Student: The target is a phosphopantetheine-binding protein from Patulibacter: MTPAETSPVPRTIEELRRTVGGLVGEDPDAISDDDDLVLDWALDSVRAMTFVGGLRKAGVEVTLLELTEAPTLSAWWALISARADGAR

The starting antibody Fv, numbered sequentially along each chain, is: VH: QVQLVQSGAEVKKPGASVKVSCKASGYTFTIHNIHWVRQAPGQGLEWMGNILPSVGMTNYAEKFKNRVTMTRDTSISTAYMELSRLRSDDTAVYYCARGESGFALDYWGQGTLVTVSS VL: DIVMTQSPLSLPVTPGEPASISCRSSQNLVRRRGIQPLEWYLQKPGQSPQLLIYKVSNRFSGVPDRFSGSGSGTDFTLKISRVEAEDVGVYYCFQSSKLSGTFGQGTKVEIK

Tutor: Every structure and binding outcome here comes from computation, not measurement.

Student: Round one combines heavy-chain Ile31Val and Met57Leu with light-chain Ile35Pro. On the target, Ile31 touches Glu15 and Arg18, Met57 touches Leu23 and Arg47, and Ile35 touches Ala30. Is the binder likely to get stickier?

Tutor: No, likely unchanged, so the starting design remains the parent. Val31 and Leu57 keep the same partners, plausibly because both swaps are conservative, while Pro35 meets target Asp27.

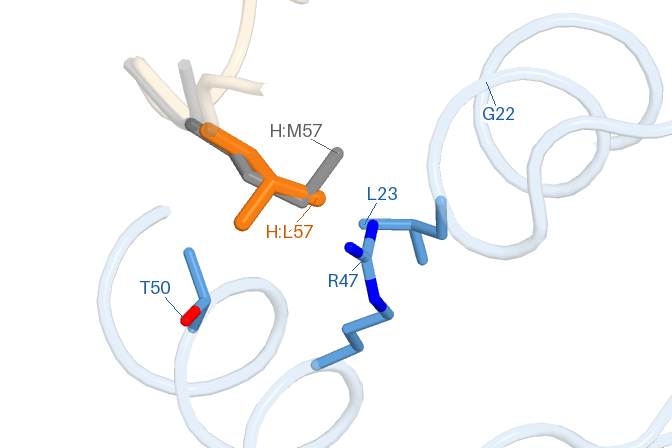
Heavy-chain Met57Leu near Leu23 and Arg47, with the old side chain gray, the new orange and target residues blue. Only one of the repeated predictions is pictured each time, with dashes for its possible hydrogen bonds; the text follows the consensus of the predictions, so the two can differ.

Student: Next come heavy-chain Val55Ile and Met57Tyr. Val55 rests against target Thr50 and Phe51, and Met57 against Leu23 and Arg47. Verdict?

Tutor: Strongly detrimental to predicted binding, with no reliable placement on the target. Tyrosine's rigid ring may fit poorly where flexible methionine sat, but neither mutation is isolated.

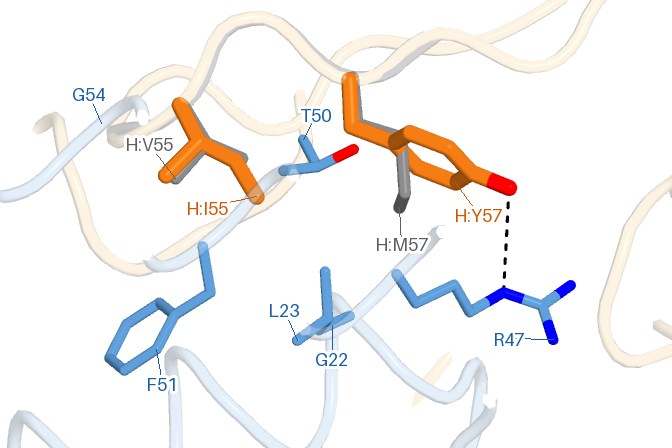
Heavy-chain Val55Ile and Met57Tyr near target Leu23, Arg47 and Phe51.

Student: Rate heavy-chain Tyr27Gly, Met57Glu and Phe103Arg for affinity. Tyr27 grazes target Glu5, Met57 contacts Leu23 and Arg47, and Phe103 covers Gly25.

Tutor: Very negative, most likely, and the binding arrangement becomes uncertain. Putting charges at two hydrophobic contacts could be costly, as could loosening a loop with glycine.

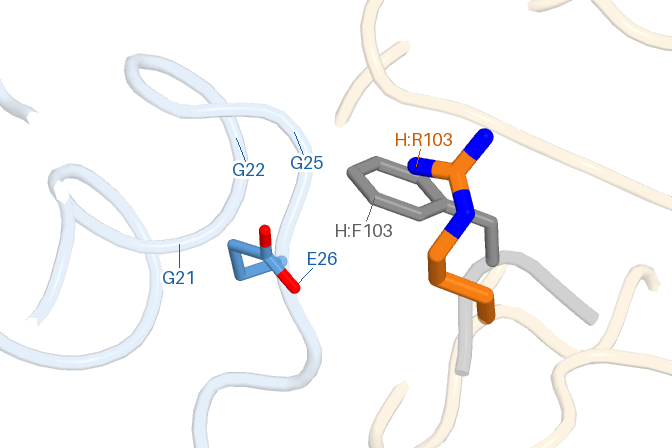
Heavy-chain Phe103Arg near target Gly25, overlaid on the parent's pose.

Student: What verdict would you give heavy-chain Asn33Pro and Val55Phe? Asn33 brushes target Gly22, and Val55 meets Thr50 and Phe51.

Tutor: Neutral; predicted binding is flat, and the parent stays. Pro33 makes no consistent contact, while Phe55 reaches target Pro8, Thr19, Phe51 and Gly54. There seems to be room for a ring, though the broader contact brings no net gain.

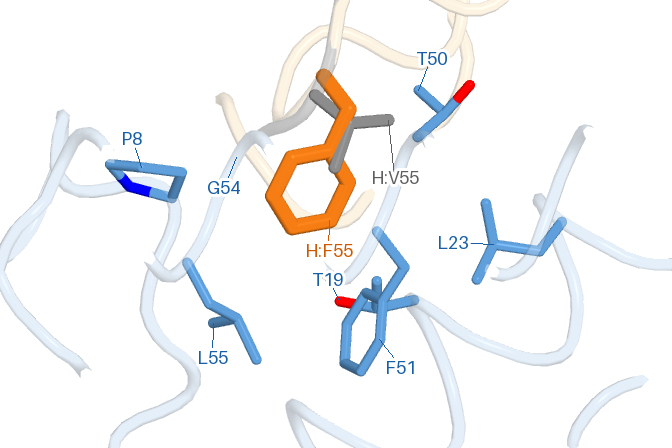
Heavy-chain Val55Phe among target Pro8, Thr19, Phe51 and Gly54.

Student: Take heavy-chain Ile31Lys with light-chain Arg32Tyr and Leu99Asp. On the target, Ile31 contacts Glu15 and Arg18, and Leu99 contacts Val24 and Gly25. Arg32 lies against Trp41 and Asp40, hydrogen-bonding to the latter's backbone. How does this compare with the parent?

Tutor: It is predicted to bind far worse, without a dependable pose. Burying aspartate against a nonpolar patch is one possible cause among the three mutations.

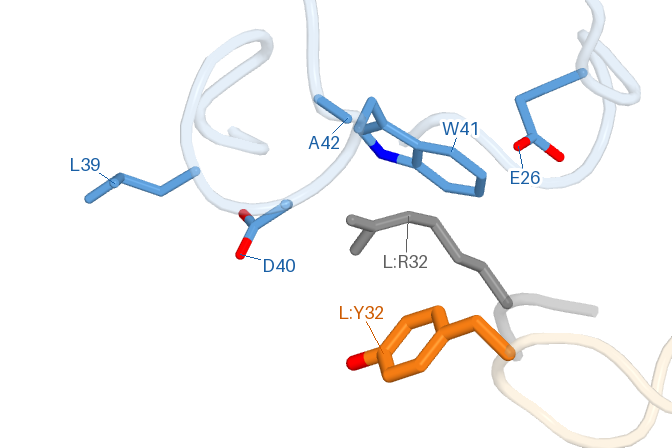
Light-chain Arg32Tyr near target Asp40 and Trp41, overlaid on the parent's pose.

Student: Do heavy-chain Leu52Gly and light-chain Leu99Phe leave binding intact? Leu52 sits on target Gly22 and Leu23, and Leu99 on Val24 and Gly25.

Tutor: No, they severely impair predicted binding, and no clear complex emerges. Glycine may leave a cavity, while phenylalanine may crowd the target's backbone.

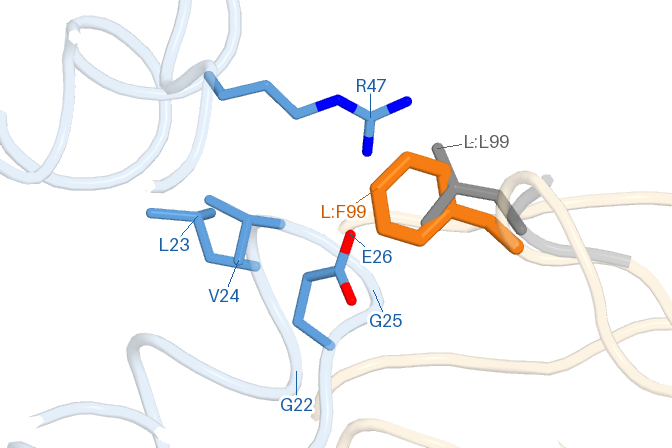
Light-chain Leu99Phe near target Val24 and Gly25, overlaid on the parent's pose.

Student: Now heavy-chain Ile31Phe and Val55Leu, with light-chain Arg31Lys. Ile31 touches target Glu15 and Arg18, Val55 touches Thr50 and Phe51, and Arg31 forms a salt bridge with Glu26. Likely stickier?

Tutor: Yes, likely stickier, and this becomes the parent. Phe31 lies against target Pro8, Pro10 and Glu15, Leu55 keeps Phe51, and Lys31 preserves the bridge. Light-chain Arg32 also gains a bridge to target Asp40. Aromatic rings pack well against proline, which may help, though the credit belongs to the set.

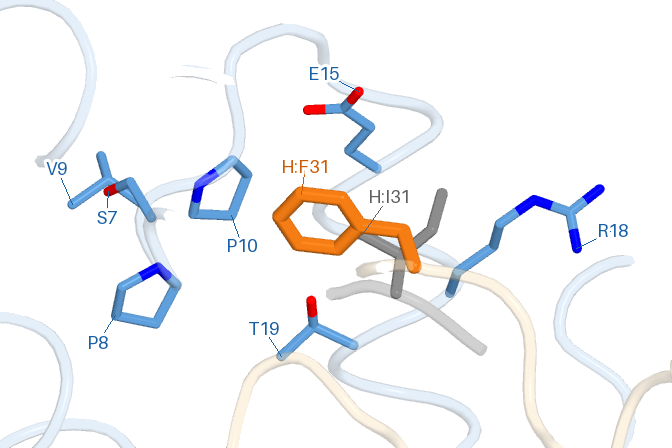
Heavy-chain Ile31Phe beside target Pro8, Pro10 and Glu15.

Student: Verdict on heavy-chain Leu52Val with light-chain Lys31Ala? Leu52 now only skims target Arg18, Thr19 and Gly22, while Lys31 pairs with Glu26.

Tutor: Highly detrimental in the prediction, leaving the docking unresolved. Alanine cannot form the salt bridge, a plausible cause, though shorter, branched Val52 may contribute.

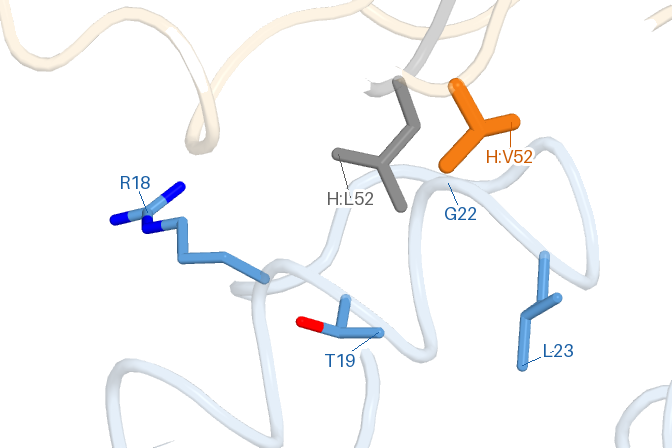
Heavy-chain Leu52Val near target Arg18, Thr19 and Gly22.

Student: How would you rate light-chain Arg32Pro and Lys98Arg? Arg32 bridges to target Asp40 and leans on Trp41, while Lys98 hardly reaches Gly25 and Glu26.

Tutor: Positive for affinity, most likely, so both carry forward. Pro32 gives up the bridge but retains target Trp41, and Arg98's backbone hydrogen-bonds to Gly25 and Glu26. Proline may steady its loop while offering tryptophan a nonpolar face.

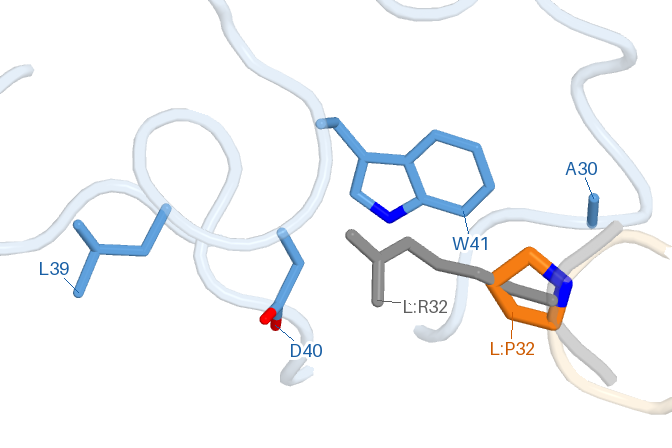
Light-chain Arg32Pro beside target Asp40 and Trp41.

Student: Your verdict on heavy-chain Thr28Ile and Phe31Tyr? Thr28 grazes target Arg11, and Phe31 contacts Pro8, Pro10 and Glu15.

Tutor: Unfavourable; predicted binding drops sharply. Ile28 has no stable partner. Tyr31 hydrogen-bonds to target Glu15 and touches Arg18, but leaves both prolines. Its hydroxyl may draw the ring away from a better seat.

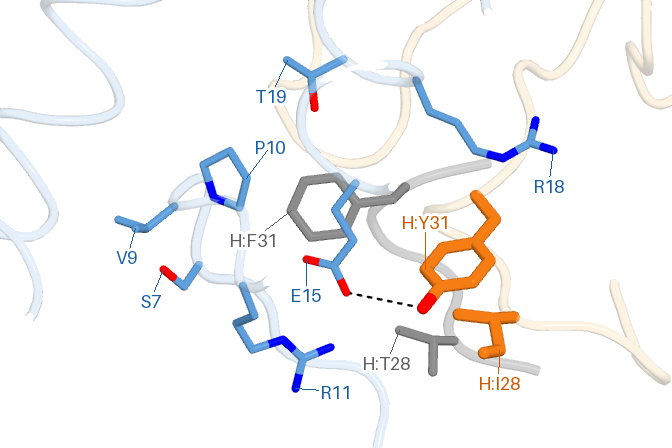
Heavy-chain Phe31Tyr and Thr28Ile near target Pro10, Arg11, Glu15 and Arg18.

Student: How do heavy-chain Phe31Ile and Ser101Phe compare with the parent? Phe31 sits against target Pro8, Pro10 and Glu15, and Ser101 hydrogen-bonds to Asp29.

Tutor: The variant is expected to bind worse. Ile31 merely brushes target Arg18, while Phe101 meets Arg18 and Pro28. That new packing apparently cannot repay the lost proline contacts and hydrogen bond.

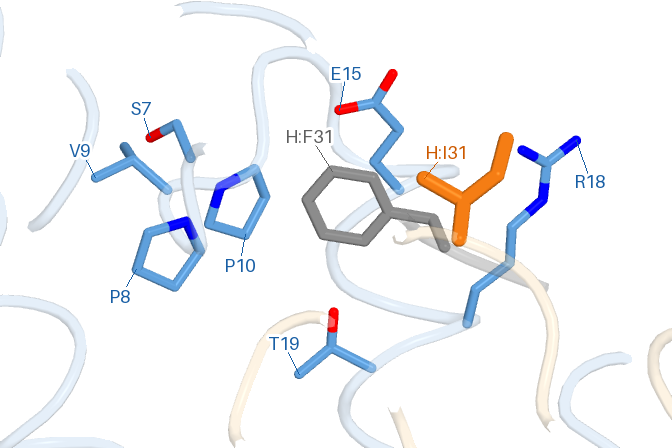
Heavy-chain Phe31Ile near target Pro8, Pro10 and Arg18.

Student: Does binding survive heavy-chain Ser54Leu, Thr58Val and Ser101Asn? Ser54 touches target Pro8, Thr58's backbone hydrogen-bonds to Arg47, and Ser101 bonds to Asp29.

Tutor: No, predicted binding suffers greatly. Leu54 and Val58 keep those contacts, but Asn101 loses the hydrogen bond, and heavy-chain Phe31 slips off both target prolines. The larger side chains may displace the loops.

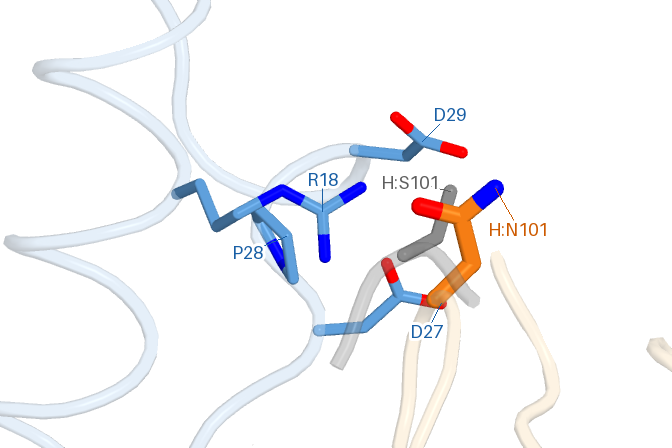
Heavy-chain Ser101Asn near target Arg18, Asp27 and Asp29.

Student: Would heavy-chain Ser54Gly and light-chain Lys55Arg make it stickier? Ser54 contacts target Pro8, and Lys55 currently forms a salt bridge with Asp29.

Tutor: No, likely unchanged, so neither is kept. Gly54 makes only faint contact, and Arg55 maintains the bridge, suggesting either positive side chain serves there.

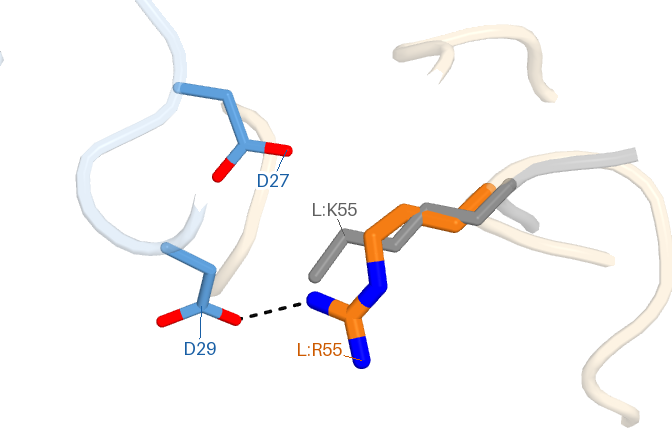
Light-chain Lys55Arg beside target Asp27 and Asp29.

Student: Verdict on heavy-chain Leu52Asp with light-chain Ile35Gly and Arg98Gln? Leu52 contacts target Thr19, Ile35 contacts Ala30, and Arg98's backbone bonds to Gly25 and Glu26.

Tutor: Very detrimental to modelled binding, with no trustworthy pose. Two hydrophobic side chains disappear, and the binder grows more negative against an acidic surface; either could matter.

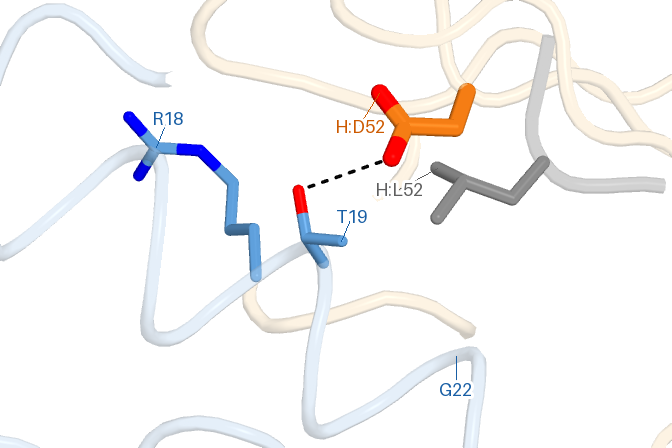
Heavy-chain Leu52Asp near target Arg18, Thr19 and Gly22.

Student: Rate heavy-chain Met57Leu with light-chain Lys31Arg. Met57 now rests on target Arg47 and Thr50, and Lys31 pairs with Glu26.

Tutor: Positive, most likely, making this the parent. Leu57 contacts target Leu23 and Arg47, and Arg31 keeps the bridge. Light-chain Arg33 gains a bridge to target Asp40 and packing against Trp41, which may explain the benefit. Met57Leu also appeared in a neutral round, so context or its partner mutation probably matters.

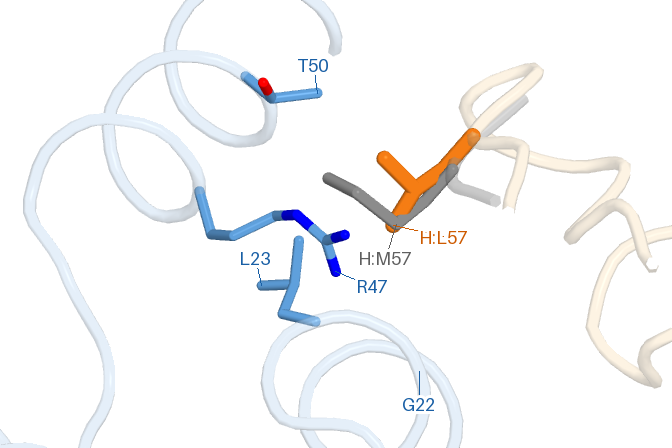
Heavy-chain Met57Leu between target Leu23, Arg47 and Thr50.

Student: What verdict for light-chain Arg33Tyr and Ile35Met? Arg33 bridges to target Asp35 and Asp40 and lies against Trp41, while Ile35 touches Ala30.

Tutor: Unfavourable; computed binding falls steeply, and the placement is uncertain. Neutral tyrosine cannot replace those salt bridges, the likeliest explanation, though Met35 is not tested alone.

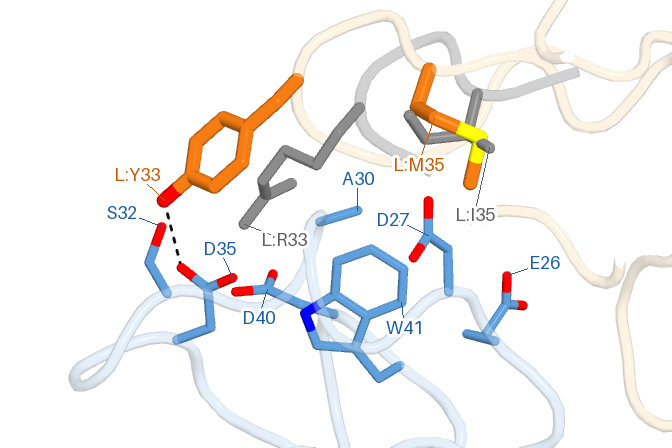
Light-chain Arg33Tyr and Ile35Met near target Ala30, Asp35, Asp40 and Trp41.

Student: Which design is best overall?

Tutor: The round fifteen parent, with heavy-chain Ile31Phe, Val55Leu and Met57Leu plus light-chain Arg32Pro and Lys98Arg; light-chain position 31 is arginine again. It is predicted to bind far better than the start, with moderate confidence in its interface.

Its sequence is: VH: QVQLVQSGAEVKKPGASVKVSCKASGYTFTFHNIHWVRQAPGQGLEWMGNILPSLGLTNYAEKFKNRVTMTRDTSISTAYMELSRLRSDDTAVYYCARGESGFALDYWGQGTLVTVSS VL: DIVMTQSPLSLPVTPGEPASISCRSSQNLVRPRGIQPLEWYLQKPGQSPQLLIYKVSNRFSGVPDRFSGSGSGTDFTLKISRVEAEDVGVYYCFQSSRLSGTFGQGTKVEIK

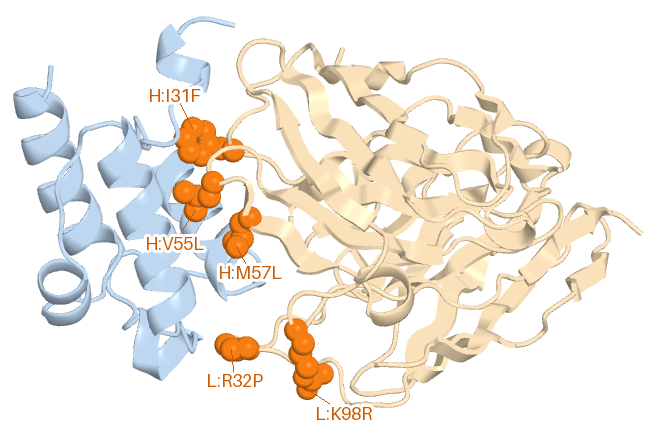
The final complex, target pale blue and binder pale orange, with side chains differing from the start as orange spheres.

Student: So what does this target want?

Tutor: The predictions favor positive light-chain residues facing the target's acids: Arg31 at Glu26, Arg33 at Asp35 and Asp40, and Lys55 near Asp27 and Asp29. Heavy-chain Glu100 supplies the opposite charge for target Arg18.

They also favor well-fitted nonpolar side chains. Heavy-chain Phe31 meets target Pro8 and Pro10, Leu55 meets Phe51, and Leu57 meets Leu23 and Arg47. Light-chain Pro32 rests on target Trp41, while light-chain Leu99 and heavy-chain Phe103 cover Gly25.

Since the mutations came in groups, the warnings are inferences. The predictions argue against removing the charge at light-chain 31 or 33, putting charges on nonpolar contacts, enlarging heavy-chain Ser101, or replacing heavy-chain Phe31, heavy-chain Leu52 or light-chain Leu99.